# Tuning a minibinder against a Vibrio TolA domain protein

The target is the cell envelope integrity TolA C-terminal domain-containing protein from Vibrio mediterranei.

Target sequence: MRSIFFVALLIVSHSVSSQLESVESDVVKFGTIYTLIITNQLNVRGKYNGQNCKINLRLMDAGLNMQVKGVNIIDGFPSPHNTLCREALKVIASLEGLPKSDSAEVNSLLTNLNLTIVPE

Starting binder sequence: MELDVDRLERMLKYLSEELSEEEIIEIIAELKKWAYRNGKVSEESLERLERIAIRVIEERERRSQ

Structure prediction before any mutation:
């Protein structure tokens, strides 16, 4: 009798650990996608070399996509008031929606992200 | 505004050292889907976008040698 319970516990443990790694990997993937989308939409390539901009992006699952609910500048080099940060806010304000995961669990973690925007 | 495929490739090459090959492929697939749905890519740019994952992976392997 006890050996059946041990097998079930091992199966559950492996499944939970594998799901957690997959969820974390998917959050990184979508964070990268959002960073690439935002950076690609900047109008002035190469003018901001050496700058960066750290943002907090708040999203809402709107069914078909993720919608921007809010954005804040966390920090920036050389300053949070640099032109890269200002242009990033303009891009984010014009977004019509961002891709979402097929997993509701992943999407719940995509509602509050910290992203680092660097120029190209 | 149309997707700048060359900028996308440069950024992904920059980020690629922290990504698996599977993640790089999946990122490109998601960007294609998003760009197509939002009218952000021409047919020509879509074809170029499809090849980015391969080029990024190959460049990373060359640098690791």
């Amino acid at each position: 009798m006890r050996s059946i319970f041990f097998v079930a516990l091992l199966i559950v443990s492996h499944s939970v650990s594998s799901q957690l790694e997959s969820v974390e990997s998917d959050v990184v993937k979508f964070g990268t996608i959002y960073t690439l989308i935002i950076t690609n939409q900047l109008n002035v390539r190469g003018k901001y070399n050496g700058q960066n901009c750290k943002i907090n992006l708040r999203l809402m699952d709107a069914g078909l996509n993720m919608q921007v609910k809010g954005v804040n500048i966390i920090d920036g080099f050389p300053s949070p008031h640099n032109t890269l940060c200002r242009e990033a806010l303009k891009v984010i304000a014009s977004l019509e929606g961002l891709p979402k995961s097929d997993s509701a669990e992943v999407n719940s973690l995509l509602t509050n992200l910290n992203l680092t925007i660097v120029p190209e | 505004m149309e997707l700048d495929v060359d900028r996308l490739e440069r950024m992904l090459k920059y980020l690629s050292e922290e990504l698996s090959e599977e993640e790089i492929i999946e990122i490109i697939a998601e960007l294609k889907k998003w760009a197509y749905r939002n009218g952000k890519v021409s047919e020509e740019s879509l074809e170029r976008l499809e090849r980015i994952a391969i080029r990024v992976i190959e460049e990373r392997e060359r640098r690791s040698q």

Every structure here, and every gain, loss or tie, is a computed estimate rather than a measurement.

## The first helix and the target's backbone

Would you keep a mutation of R to K at position 7? In the starting design, our first reference, binder R7 hydrogen-bonds to the backbone of target N40 and L42 and rests against N40 and E120. Either way, predicted binding hardly shifts, so the reference stands. Lysine bonds to the backbone of target T39 and L42, apparently doing much the same job.

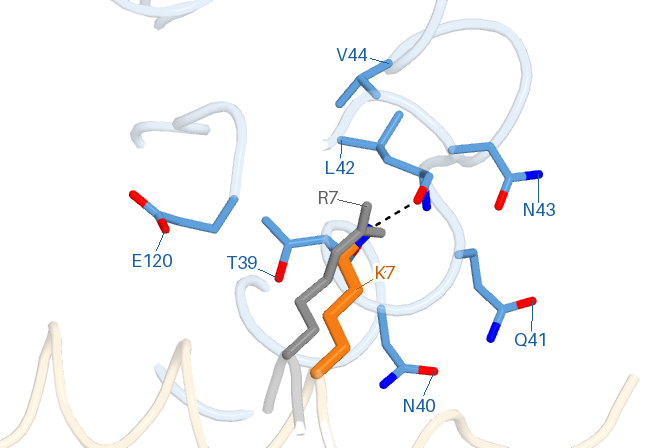
R to K at position 7 near target T39, N40 and L42, with the old side chain gray, the new one orange and target residues blue. The close-ups each come from a single predicted structure, whose polar contacts are dashed; some don't hold up in repeat predictions, and the text doesn't count them.

Does R to Y at position 7 undermine what those backbone bonds provide? Yes, predicted binding falls. Tyrosine lies against target T39, V44 and E120 without the bonds, and binder M11 loses touch with target T39. Ring packing seems a poor substitute.

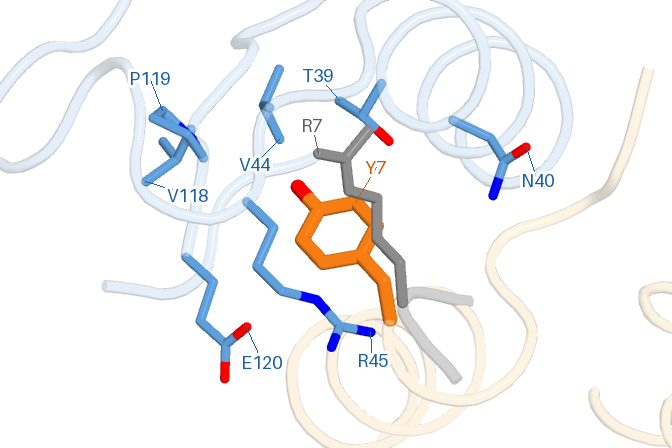
R to Y at position 7, with target T39, V44 and E120.

## The middle of the second helix

Binder I27 sits against target K29, T32 and I33. Should we expect I to H at position 27 to boost binding? No, expect a steep decline. Histidine keeps those neighbors, and binder R37 even gains a bond to the backbone of target L64. The contacts don't explain the loss, though a polar ring may suit this greasy spot poorly.

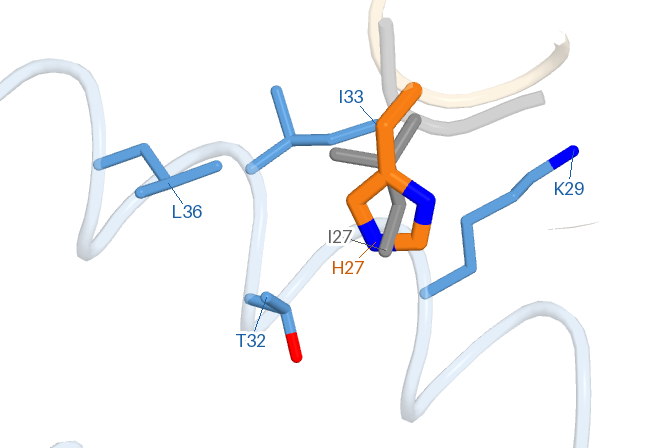
I to H at position 27, with target K29, T32 and I33.

Does L to R at position 31, where leucine meets target I33 and I37, cost us anything? Yes, much of the predicted binding is lost. The mutant has no reliable modelled placement, plausibly because a charge is hard to bury against isoleucines.

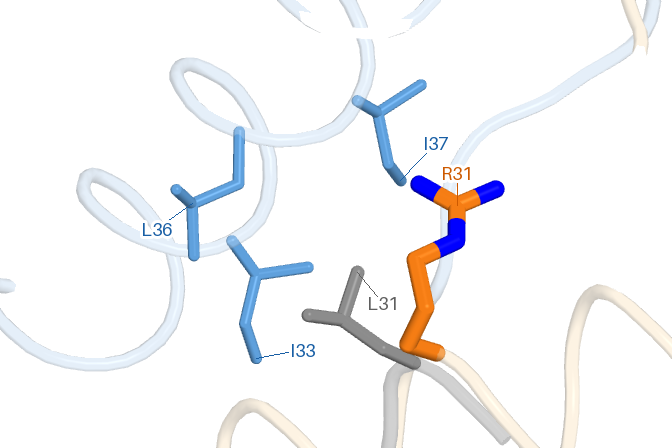
L to R at position 31, overlaid on the reference pose beside target I33 and I37.

## Around target N40 and E120

Does R to F at position 7, replacing the arginine that bonds to the target's backbone, weaken the interaction? Yes, the modelled interaction weakens. Phenylalanine touches target T39, N40 and N43 but has no side-chain donor, and binder M11, L15 and L31 lose contacts too. As with tyrosine, the missing backbone bonds are a likely cause.

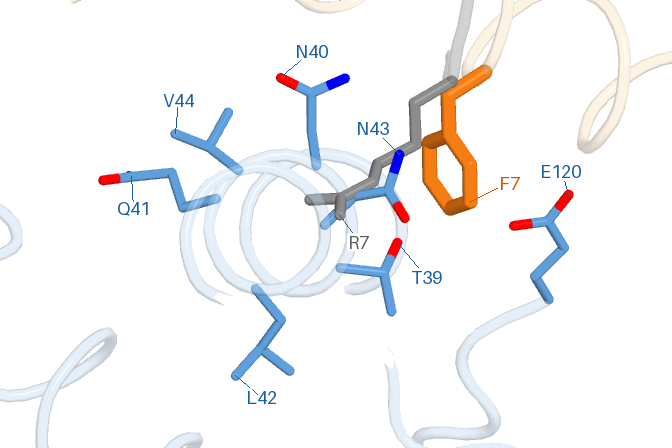
R to F at position 7, with target T39, N40 and N43.

Binder L3, in the opening loop, leans on target N40. Would L to V at position 3 be worth keeping? No, predicted binding declines. The shorter valine only grazes N40. Binder L8 picks up that residue, but L15 and L31 lose target L36 and I33 respectively, suggesting a shift in how the binder sits.

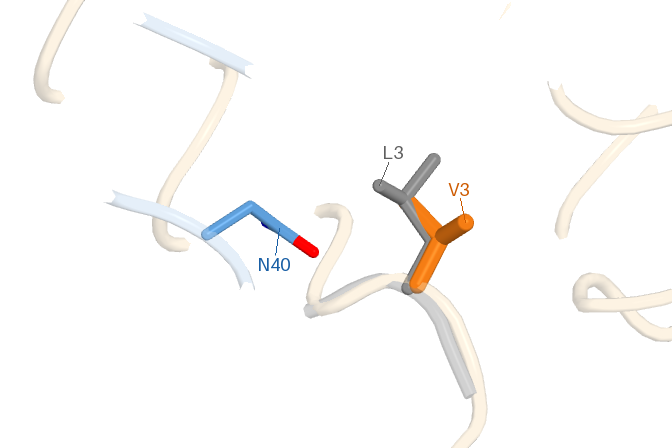
L to V at position 3, with target N40.

Binder M11, on the first helix, contacts target L36, T39 and E120. Would you keep M to R at position 11 or drop it? Keep it: predicted binding improves, and this mutant becomes the reference. Arginine still touches L36 and E120 and adds a hydrogen bond to the E120 backbone. Its long stem probably stands in for methionine while its positive tip suits the target's acidic end.

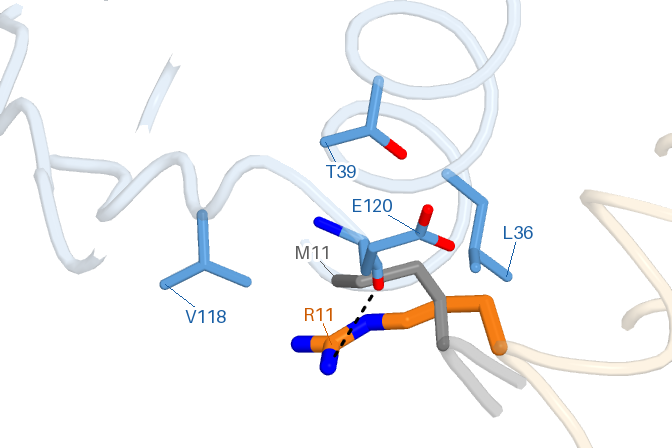
M to R at position 11, with target L36, T39 and E120.

Does L to H at position 3, the leucine against target N40, undermine the new reference? Yes, severely, according to the prediction. No trustworthy pose emerges, so new contacts are unknown. Taken with valine, this suggests that both leucine's reach and its nonpolar character matter.

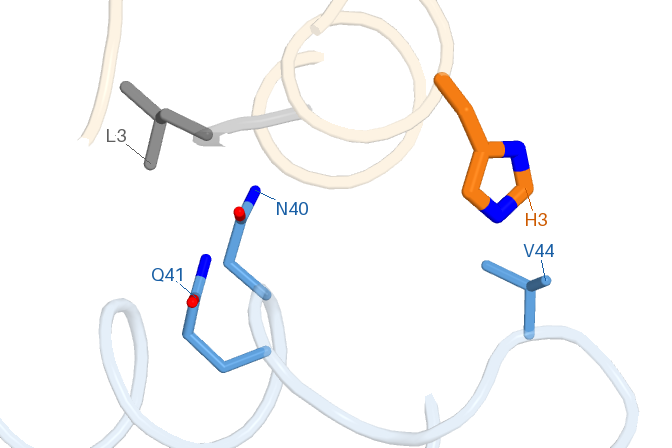
L to H at position 3, overlaid on the reference pose beside target N40, Q41 and V44.

## The opening loop and the first helix

In the reference, binder M1 lies against target Q41 and makes a backbone hydrogen bond with it. Should M to L at position 1 boost binding? No, expect little change, and M1 stays. Leucine reproduces these contacts, which evidently don't require methionine.

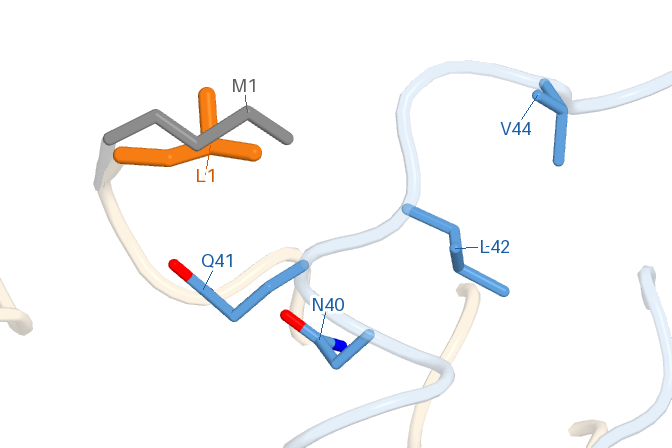
M to L at position 1, with target Q41 and L42.

Binder R10 began with a salt bridge to target E120 but has no lasting contact in the current reference. Does R to N at position 10 cost anything? No, predicted binding holds, and the reference is unchanged. Asparagine also finds no regular partner, so the charge looks dispensable here.

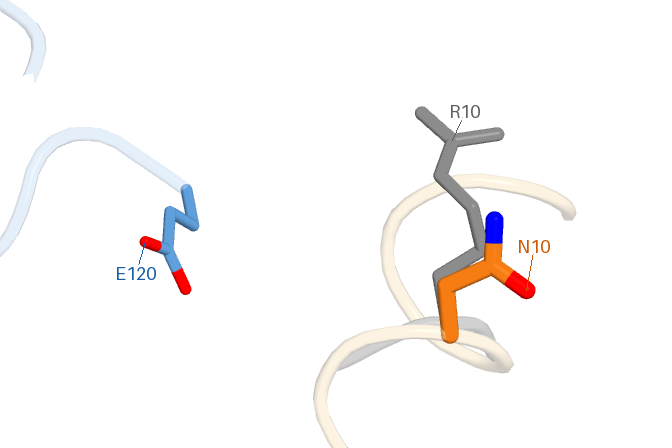
R to N at position 10, with target E120.

Does R to K at position 10, swapping that idle arginine for another positive residue, weaken the interaction? No, the modelled interaction is essentially unaffected, and R10 remains. Lysine likewise stays unengaged, as befits a position that now seems peripheral.

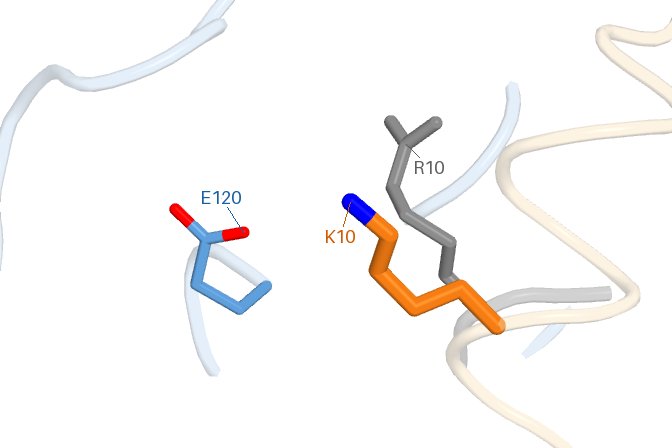
R to K at position 10, with target E120.

Binder D4 makes a backbone hydrogen bond with target N40. Would D to T at position 4 be worth adopting? No, predicted binding drops sharply. The bond survives, so the contacts offer no explanation. Aspartate might stabilize the start of the first helix or favor the nearby positive target R45.

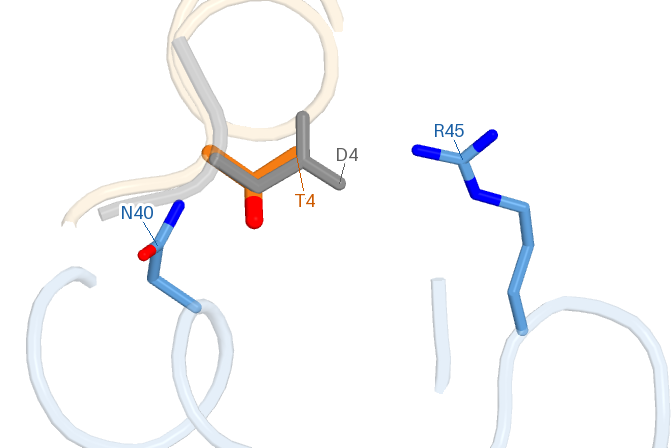
D to T at position 4, with target N40 and R45.

Would you keep L to M at position 8, where leucine presses on target L36? Drop it; predicted binding suffers. Methionine retains L36 and also reaches target N40, so extra contact is no guarantee of progress. Perhaps the branched, less flexible leucine fits more snugly.

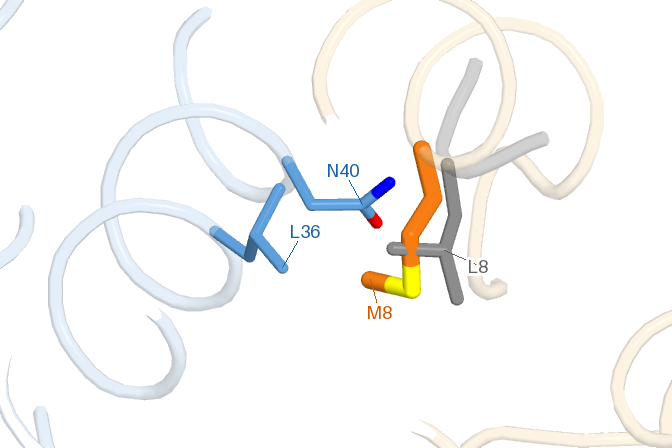
L to M at position 8, with target L36 and N40.

## Along the target's helix

Binder L19, in the loop between the first two helices, has no persistent target contact. Does L to F at position 19 undermine the reference? No, it builds on it: predicted binding improves, and this mutant becomes the reference. Phenylalanine settles against target V28 and T32. The larger ring probably spans a gap that leucine cannot, extending the nonpolar interface.

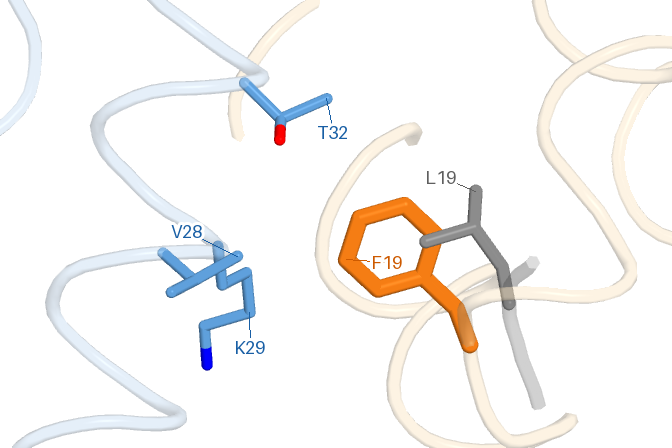
L to F at position 19, with target V28, K29 and T32.

Binder W34, on the second helix, nestles against target I37, Q41 and P99 and hydrogen-bonds to the G97 backbone. Should we expect a boost from W to Y at position 34? No, expect a decline. Tyrosine keeps I37 and P99 but bonds to Q41 instead of G97, while binder M1 loses its own bond to Q41. Tryptophan's shape likely places its donor better.

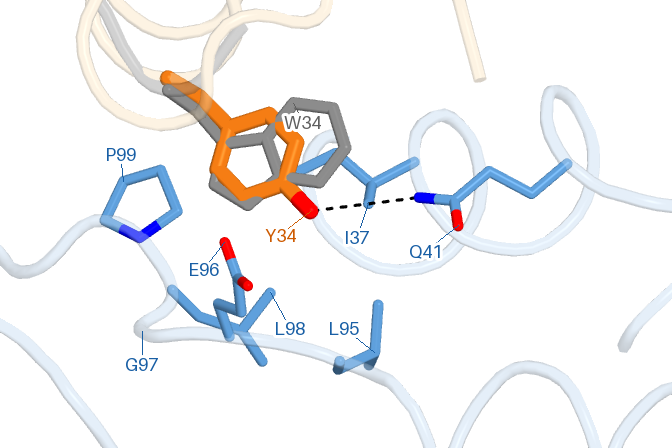
W to Y at position 34, with target I37, Q41, G97 and P99.

Does I to D at position 27, now flanked by target K29 and I33, cost us binding? Yes, the predicted loss is large. The mutant finds no dependable pose, despite the prospect of pairing with K29. Like histidine, aspartate suggests that this site needs a nonpolar side chain.

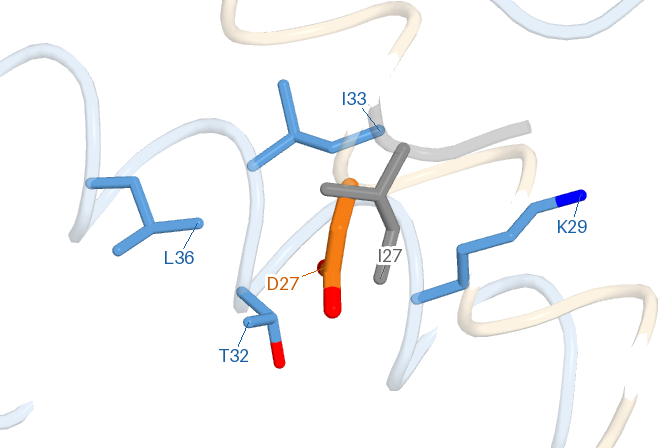
I to D at position 27, overlaid on the reference pose beside target K29, T32 and I33.

## The binder's N-terminal end

Binder E2 only brushes target N40 and Q41. Does E to K at position 2 weaken the interaction? No, computed binding is about the same, and E2 stays. Lysine makes equally glancing contact, which is probably why reversing the charge matters so little.

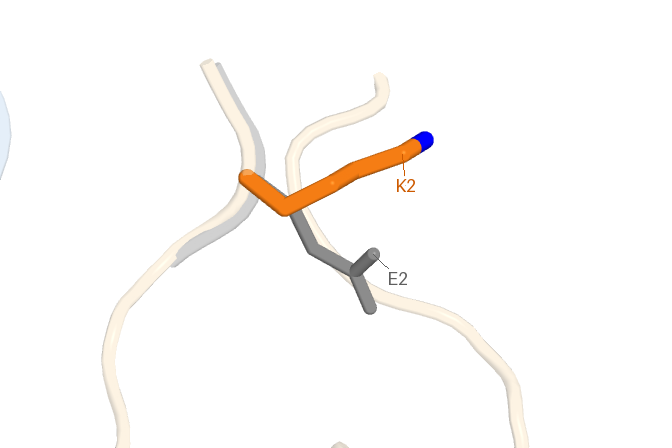
E to K at position 2, with no target residue close enough to draw.

Binder R7 now bonds to the backbone of target T39, P119 and E120. Would R to K at position 7 be worth keeping in this setting? Not especially; predicted binding barely changes, and R7 stays. Lysine bonds to the T39 and P119 backbone and touches T39 and E120. Again, a flexible, positive donor appears sufficient.

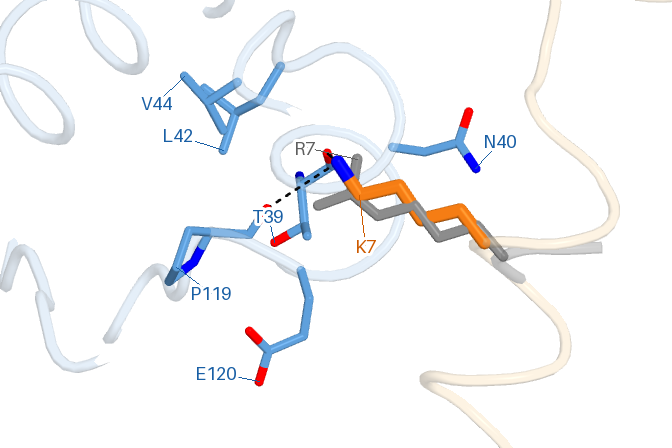
R to K at position 7, with target T39, P119 and E120.

## The whole interface

The best design carries M to R at position 11 and L to F at position 19. It is predicted to bind far better than the start, with a confidently modelled interface.

Final binder sequence: MELDVDRLERRLKYLSEEFSEEEIIEIIAELKKWAYRNGKVSEESLERLERIAIRVIEERERRSQ

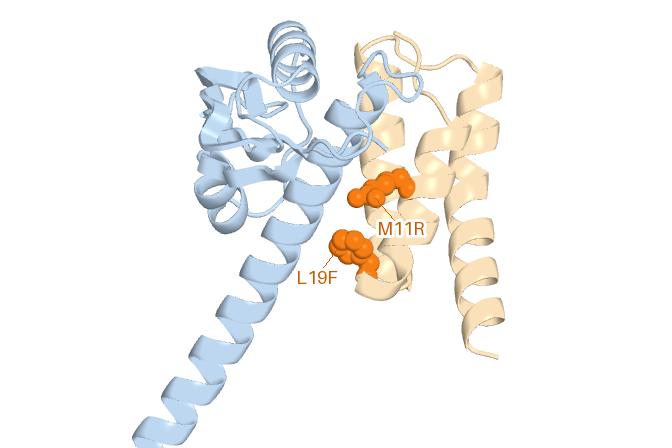
The final complex, with the target pale blue, the binder pale orange and side chains that differ from the start as orange spheres.

The predictions favor a nonpolar face along the target's helix. Binder L8, L12, I27 and L31 together cover target I33, L36 and I37, and an aromatic ring at position 19 extends that cover to target V28 and T32. Tryptophan at position 34 combines packing with a bond to the backbone of target G97.

Near the target's C-terminus, they favor long, positive donors: arginine or lysine at position 7 for the target's backbone, and arginine at 11, which forms a salt bridge with target E120 in the final model. Beside target N40, they prefer binder L3 and D4. Binder positions 1, 2 and 10 tolerate the mutations tried.

The changes to avoid most, by these predictions, are polar or charged residues at 27 and 31, histidine at 3 and threonine at 4. Aromatic rings at 7, valine at 3, methionine at 8 and tyrosine at 34 bring smaller but clear predicted losses.